# Mutations in a two-helix minibinder against a bacterial DUF4327 protein

An arginine in a surface loop is the most distinctive residue of the binding site on the target, a bacterial DUF4327 domain-containing protein. It offers a binder a positive charge to pair with, a long aliphatic stem to lie against and a backbone open to hydrogen bonding.

Target sequence: MSPMSLQTVPSTPSAPSTPSIRYSIDVIQEEARQLVEKGVVSRQQPIYVLCQYIPAREWVCVECELELCDFLLRDRIGDLIGSEEWEND

Starting binder sequence: QYYIEYIFYIIRNIFIYYLHEFFEQLDEQLRGISERELRAIYRRYERRFRAIKIRLYRAIRAAA

Predicted structure:
Amino acid sequence: MSPMSLQTVPSTPSAPSTPSIRYSIDVIQEEARQLVEKGVVSRQQPIYVLCQYIPAREWVCVECELELCDFLLRDRIGDLIGSEEWEND
Amino acid sequence: QYYIEYIFYIIRNIFIYYLHEFFEQLDEQLRGISERELRAIYRRYERRFRAIKIRLYRAIRAAA
Repeated sequence: MSPMSLQTVPSTPSAPSTPSIRYSIDVIQEEARQLVEKGVVSRQQPIYVLCQYIPAREWVCVECELELCDFLLRDRIGDLIGSEEWEND
Repeated sequence: QYYIEYIFYIIRNIFIYYLHEFFEQLDEQLRGISERELRAIYRRYERRFRAIKIRLYRAIRAAA
């Protein structure tokens, strides 16, 4: 019997974490992959060039998400989207 | 008025430009620092530039 079974209902107080975050890392990676596939950007370019294809207001959210995932804006787009990472094992 | 979005667009482009120039200067000045230390320095400056940009956006929005 865990004392953690009480569900703290944190709901309203301030989950201003924007539940509709449009820019999780998965979304950012997928959009970057699409831009690379279209030839608009390349894997050798720094991540910050993506700002040209994202509304300025939303780019700040992208920056925050990238930081949370330990990416720098100067890292390469190839580092962001990775090579095809299969779980080979 | 929708001029505010255009102003934000200009501000973002300016900050990207300065970020790029600043990193080029850092690369020249920080030779010999380990990659790990260099990344920590870059993260600190990226965070600082973002904080300044956010303050500027808030000030502009409040003035509109």

This arginine, target Arg74, follows the hydrophobic pair Leu72 and Leu73. Binder helix 1 runs from target Arg57 past Cys51 and Tyr48 to this loop, while helix 2 presents basic side chains to an acidic strip formed by target Glu63, Glu67, Asp70 and Asp75.

All structures and effects on binding are computational judgments of a predicted interface, not measurements. Each mutant is made from and compared with the reference, the best design up to that point.

## 1. Y9E/E21Q

With Y9E/E21Q, predicted affinity increases, and the mutant becomes the reference. In helix 1, binder Tyr9 only grazes target Ala56, whereas Glu9 rests against it and hydrogen bonds to its backbone. Binder position 21 makes no lasting contact in either form, and binder Leu19 loses its packing against target Leu73. The new hydrogen bond is a plausible source of the gain, although the mutations are not tested separately.

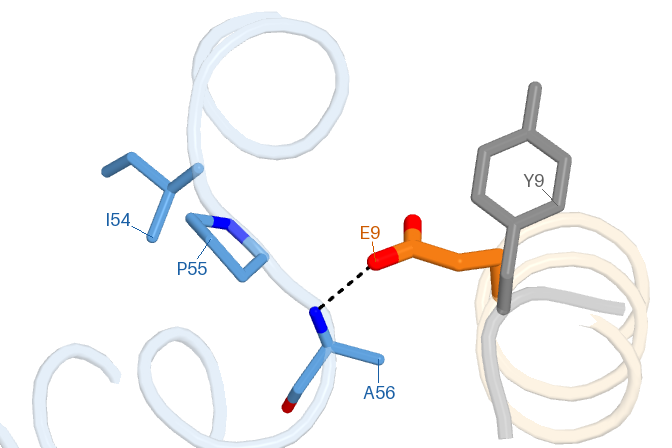
Y9E beside target Ile54, Pro55 and Ala56, with the old side chain in gray, the new one in orange and target residues in blue. These views use one predicted model apiece and draw its polar contacts as dashes; only those that persist from model to model count as bonds in the text.

## 2. I7M/K53M

I7M/K53M underperforms the reference in silico by a wide margin. Binder Ile7 has no stable target contact, but Lys53 in helix 2 forms a salt bridge with target Glu63, which neutral methionine cannot replace. That loss may explain the result, though the mutant cannot be placed reliably on the target.

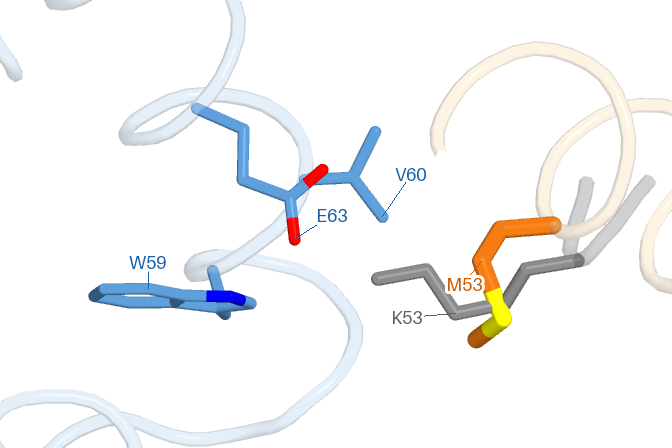
K53M, overlaid on the reference pose, near target Trp59, Val60 and Glu63.

## 3. H20M/Y42E

H20M/Y42E brings a large increase in predicted affinity, and both mutations are carried forward. In helix 1, Met20 gives up the hydrogen bond from His20 to target Tyr48, but still lies against that ring and also reaches target Arg74. In helix 2, Tyr42 leans on target Leu72 and Arg74; Glu42 keeps the leucine contact and forms a salt bridge with the arginine.

Binder Glu46 meanwhile loses its hydrogen bond to the target Arg74 backbone. Flanking the arginine with a flexible nonpolar chain and an opposite charge appears to more than compensate.

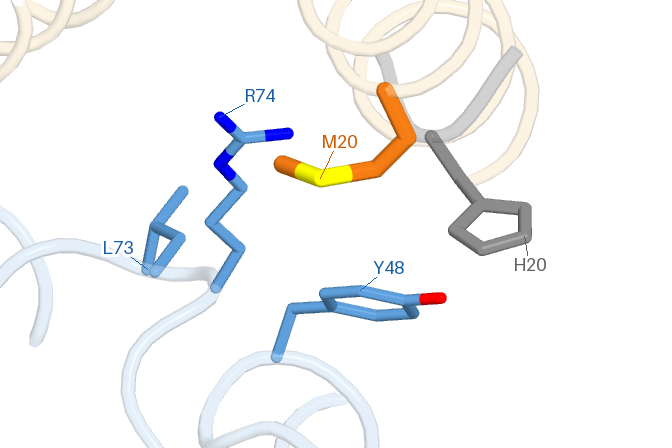
H20M with target Tyr48, Leu73 and Arg74.

## 4. F23V/Q25R/L26M

Predicted affinity decreases sharply for F23V/Q25R/L26M, and its binding mode is uncertain. Of these helix 1 residues, only Phe23 steadily engages the target, at Arg74. Valine is shorter and less suited to a helix, so it may fail to maintain that contact.

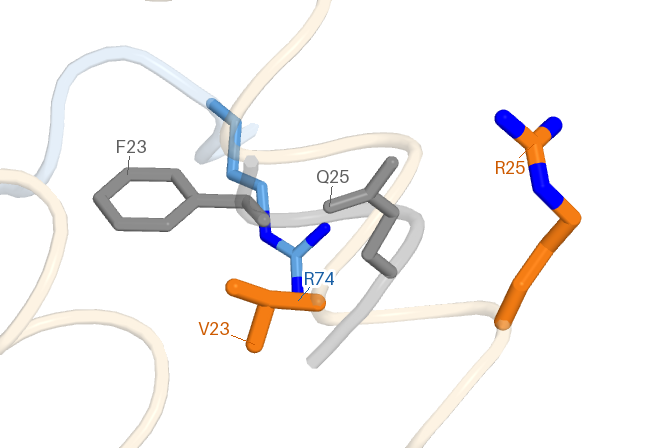
F23V and Q25R, overlaid on the reference pose, with target Arg74.

## 5. E46P/R47H

The E46P/R47H mutant strongly underperforms in silico and yields no dependable complex. In the reference, binder Glu46 sits against target Leu72 and Leu73 and hydrogen bonds to the Leu73 backbone, while binder Arg47 pairs with target Glu67. Proline cannot make that hydrogen bond and probably distorts helix 2, and mostly neutral histidine is a poor partner for glutamate.

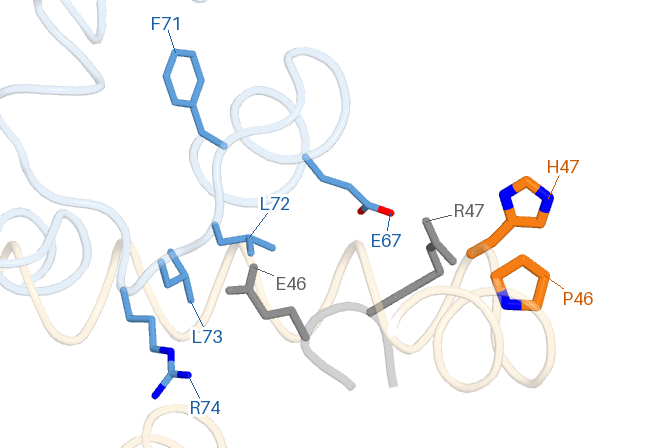
E46P and R47H, overlaid on the reference pose, near target Glu67, Leu72, Leu73 and Arg74.

## 6. E5P/F8L/E9Q

E5P/F8L/E9Q causes a large decrease in predicted affinity. Early in helix 1, Glu5 forms a salt bridge with target Arg57, Glu9 contacts target Ala56, and Phe8 brushes the same alanine. Removing negative charge near the arginine and placing proline in the helix could each contribute, but no reliable pose is available to distinguish them.

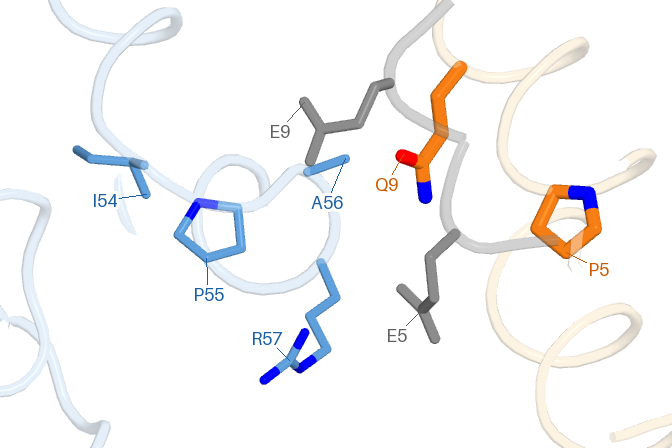
E9Q and E5P, overlaid on the reference pose, along target Ile54 to Arg57.

## 7. R50L/Y57R

For R50L/Y57R, predicted affinity decreases steeply. Binder Arg50 stretches across target Val60, Glu63 and Cys64 and forms salt bridges with Glu63 and Glu67, whereas binder Tyr57 only skims target Ala56 and Val60. The mutant's placement is unresolved, but leucine would leave the acidic strip without a central counter-charge.

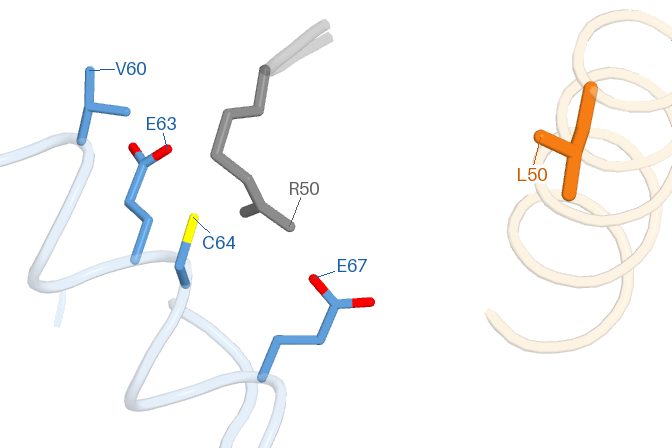
R50L, overlaid on the reference pose, with target Val60, Glu63, Cys64 and Glu67.

## 8. I52R/K53M

I52R/K53M underperforms heavily in silico, with no trustworthy pose. Binder Ile52 has no persistent target contact, and methionine again removes the charge that pairs binder Lys53 with target Glu63. A similar outcome alongside two different partner mutations implicates K53M, although it is never tested alone.

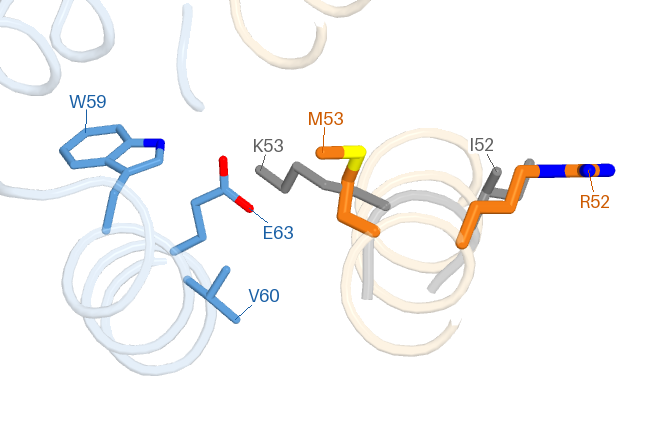
K53M and I52R, overlaid on the reference pose, near target Trp59, Val60 and Glu63.

## 9. E24W/E42D/E46M

Predicted affinity decreases greatly with E24W/E42D/E46M. Binder Trp24 loses the faint contact of Glu24 with target Arg74, while binder Asp42 retains both the Arg74 salt bridge and the contact with target Leu72. Binder Met46 still covers target Leu72 and Leu73 and reaches Glu63, but the hydrogen bond to the Leu73 backbone disappears.

Neighboring binder arginines also rearrange: Arg39 approaches the like charge of target Arg74, Arg43 shifts from target Leu72 to Glu67, and Arg50 no longer packs against target Glu63. The missing hydrogen bond and the new repulsion are both plausible causes.

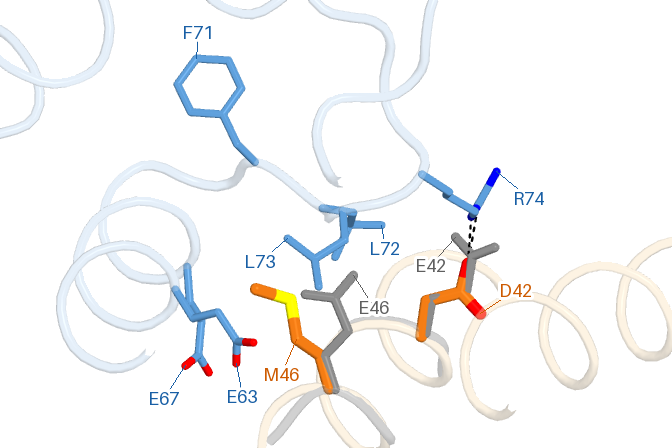
E46M and E42D with target Glu63, Glu67 and Phe71 to Arg74.

## 10. D27W/R50W

In silico, D27W/R50W underperforms the reference severely. Binder Asp27 ordinarily pairs with target Arg74, and binder Arg50 with target Glu63 and Glu67. Bulky, uncharged tryptophan can sustain none of these salt bridges, which may be why no clear binding mode emerges.

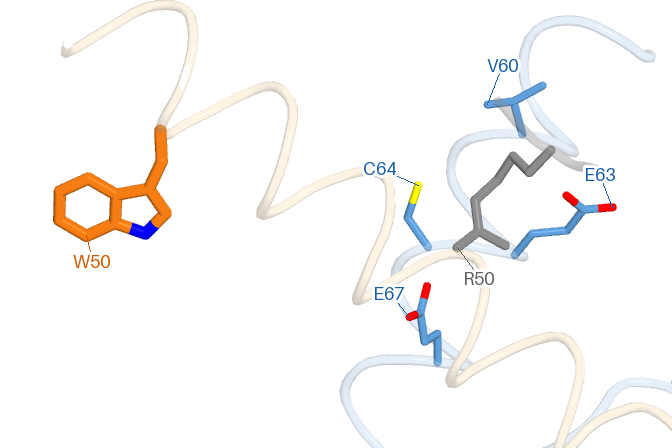
R50W, overlaid on the reference pose, with target Val60, Glu63, Cys64 and Glu67.

## 11. F23L/E46Q/R61E

F23L/E46Q/R61E outperforms the reference in silico and replaces it. Binder Leu23 lies against target Arg74 as phenylalanine did. Binder Gln46 preserves the contacts with target Leu72 and Leu73, including the backbone hydrogen bond, which suggests that this position needs a polar tip more than a charge.

Near the end of helix 2, Arg61 has no regular partner, whereas Glu61 forms a salt bridge with target Arg57. Binder Arg43 also gains contact with target Glu67. The new charge pair is a reasonable explanation, but its contribution is not isolated.

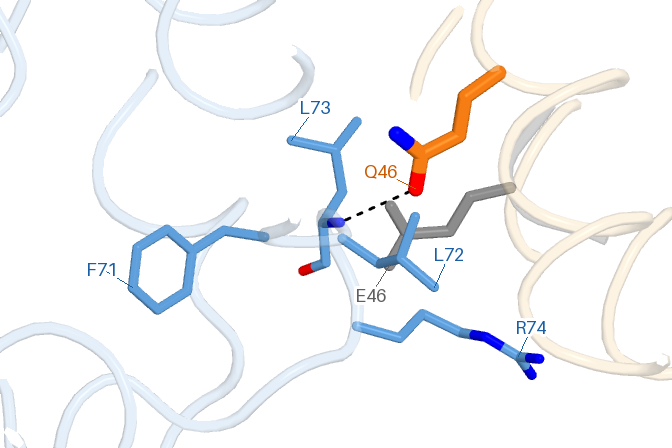
E46Q with target Phe71, Leu72, Leu73 and Arg74.

## 12. E9L/E42M/R47N

A large decrease in predicted affinity follows E9L/E42M/R47N, and the complex is poorly defined. In the reference, binder Glu9 hydrogen bonds to the target Ala56 backbone, and binder Glu42 and Arg47 pair with target Arg74 and Glu67, respectively. The mutations presumably strip polar anchors from both helices at once.

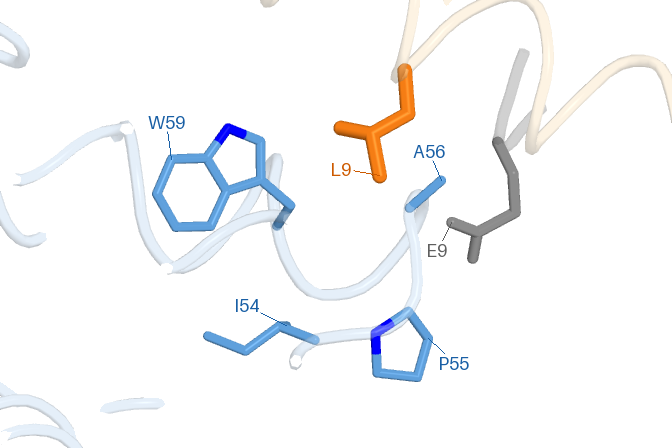
E9L, overlaid on the reference pose, near target Ile54, Pro55, Ala56 and Trp59.

## 13. R12L/R47A/R50Q

R12L/R47A/R50Q falls far below the reference in predicted affinity. Binder Arg12 hydrogen bonds to the backbone of target Cys51 and Ile54 while nestling against Cys51, Ala56 and Trp59, and a leucine side chain has no donors for such bonds. The other mutations remove charges facing target Glu63 and Glu67. Without a reliable pose, these likely losses cannot be weighed against each other.

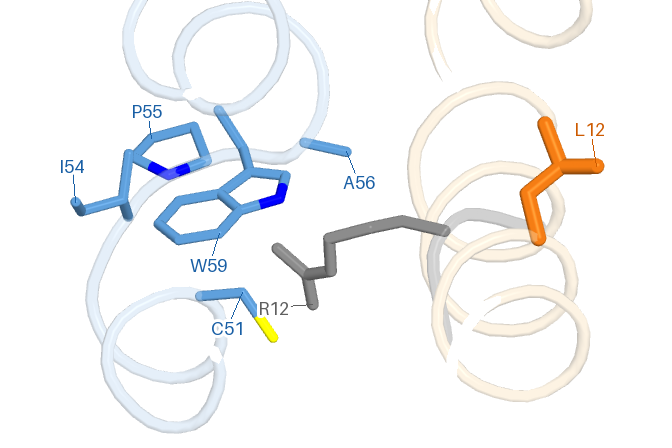
R12L, overlaid on the reference pose, among target Cys51, Ile54, Ala56 and Trp59.

## 14. R12W/E42N/R50N

With R12W/E42N/R50N, predicted affinity decreases sharply and no convincing complex forms. A rigid tryptophan is unlikely to reproduce the bonds from binder Arg12 to the target backbone. Short, neutral asparagines at binder positions 42 and 50 also forfeit the salt bridges to target Arg74, Glu63 and Glu67.

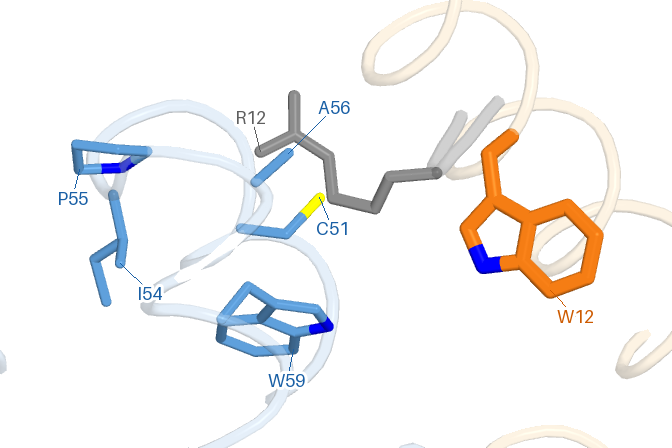
R12W, overlaid on the reference pose, among target Cys51, Ile54, Ala56 and Trp59.

## 15. E24F/Y57Q

E24F/Y57Q underperforms by a large margin in silico, leaving its placement uncertain. Binder Glu24 only grazes target Arg74 in the reference, and binder Tyr57 rests on target Val60. Glutamine may cover the valine less well, but these modest contacts do not readily explain so large an effect.

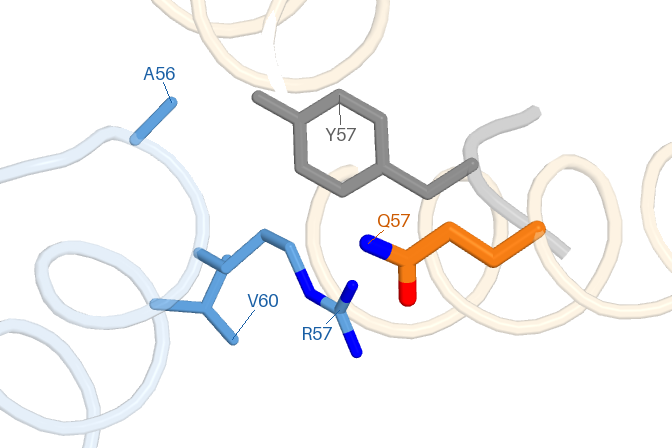
Y57Q, overlaid on the reference pose, near target Ala56, Arg57 and Val60.

## 16. L19Q/L23P/R39L

Predicted affinity decreases steeply for L19Q/L23P/R39L, which has no well-defined pose. Binder Leu19 lightly touches target Leu73, and binder Leu23 meets target Arg74. Binder Arg39 hydrogen bonds to the backbone of target Asp70, lies against Leu72 and pairs with Asp75. Leucine cannot supply those polar interactions, and proline probably disrupts helix 1 as well.

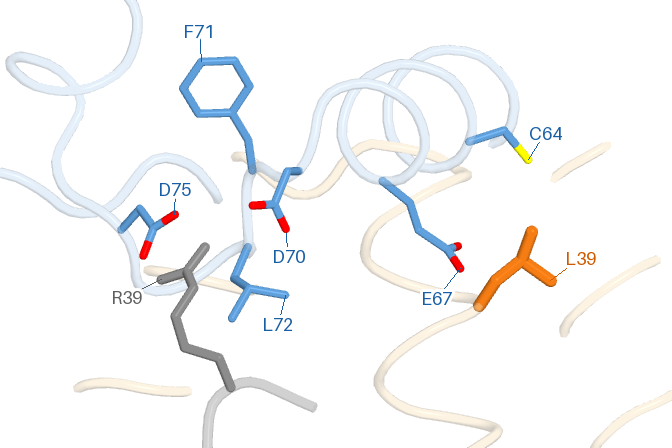
R39L, overlaid on the reference pose, with target Asp70, Phe71, Leu72 and Asp75.

## 17. R39M/R47K

The R39M/R47K mutant greatly underperforms in silico and cannot be positioned with confidence. Lysine at binder position 47 could in principle keep the salt bridge to target Glu67, whereas methionine cannot reproduce the polar bonds from binder Arg39 to target Asp70 and Asp75. R39M is therefore the likelier cause, though lysine's shorter reach may also matter.

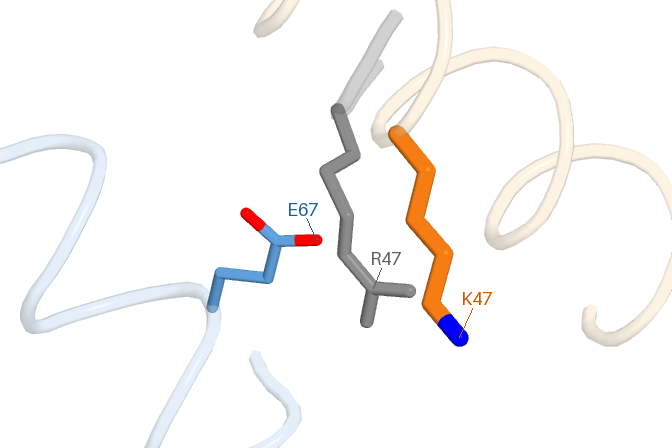
R47K with target Glu67.

## 18. F8Q/I16L/D27R

F8Q/I16L/D27R leaves predicted affinity essentially unchanged, and the reference is retained. Binder Phe8 packs against target Arg57, which Gln8 only brushes, and binder Leu16 keeps the contact of Ile16 with target Tyr48 but not Cys51. Binder Arg27 puts a like charge beside target Arg74, where Asp27 formed a salt bridge.

Binder Glu5 also loses its bridge to target Arg57, and binder Met20 and Leu23 disengage from target Arg74. New packing by binder Arg50 on target Val60, and by binder Tyr57 on target Ala56 and Arg57, may compensate, but the contacts do not fully explain this tolerance.

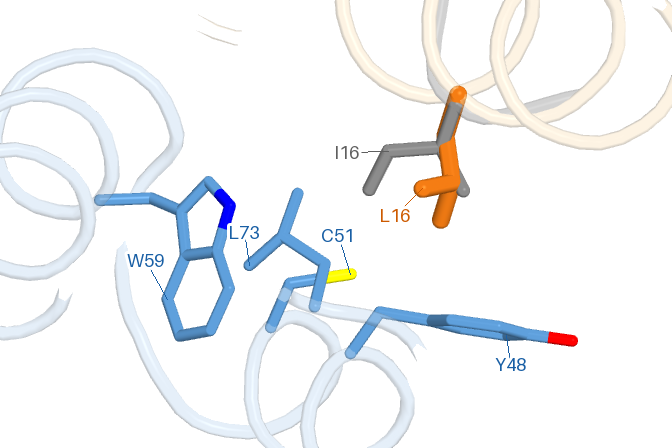
I16L with target Tyr48, Cys51, Trp59 and Leu73.

## Final design

The best design overall is mutant 11, which carries Y9E/H20M/E21Q/F23L/Y42E/E46Q/R61E. It far outperforms the starting binder in silico, and its interface is predicted with confidence.

Final binder sequence: QYYIEYIFEIIRNIFIYYLMQFLEQLDEQLRGISERELRAIERRYQRRFRAIKIRLYRAIEAAA

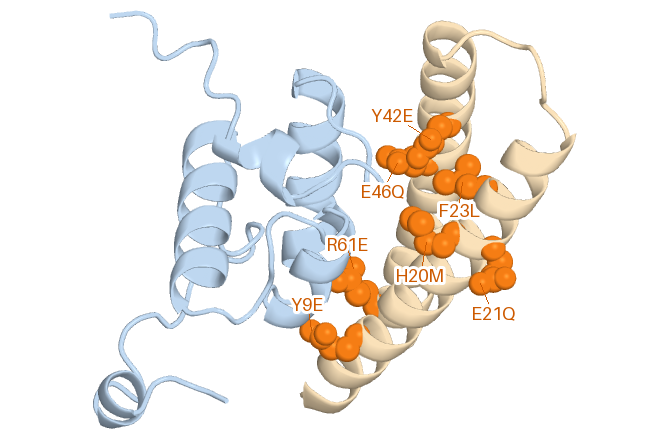
The final complex, with the target in pale blue, the binder in pale orange and side chains that differ from the start as orange spheres.

## What the target wants from a binder

Because every mutant combines mutations, preferences at single positions are inferences. Along helix 2, the predictions favor long basic side chains (Arg39, Arg43, Arg47, Arg50 and Lys53) facing the target's acidic strip, although Arg43 is never varied. Binder Ile54 and Tyr57 add nonpolar cover for target Val60.

Around target Leu72, Leu73 and Arg74, they favor an acid at binder position 42, nonpolar chains such as Met20 and Leu23, and glutamine or glutamate at position 46 to bond to the loop backbone. The salt bridge from binder Asp27 appears dispensable in at least one context. Across the rest of the site, the favored binder keeps Arg12 and Glu9 bonded to the target backbone, an aliphatic residue at position 16 against target Tyr48, and acids at positions 5 and 61 near target Arg57.

The predictions disfavor neutralizing the binder's basic interface residues, exchanging its backbone-binding side chains for hydrophobic ones, and introducing proline into either helix.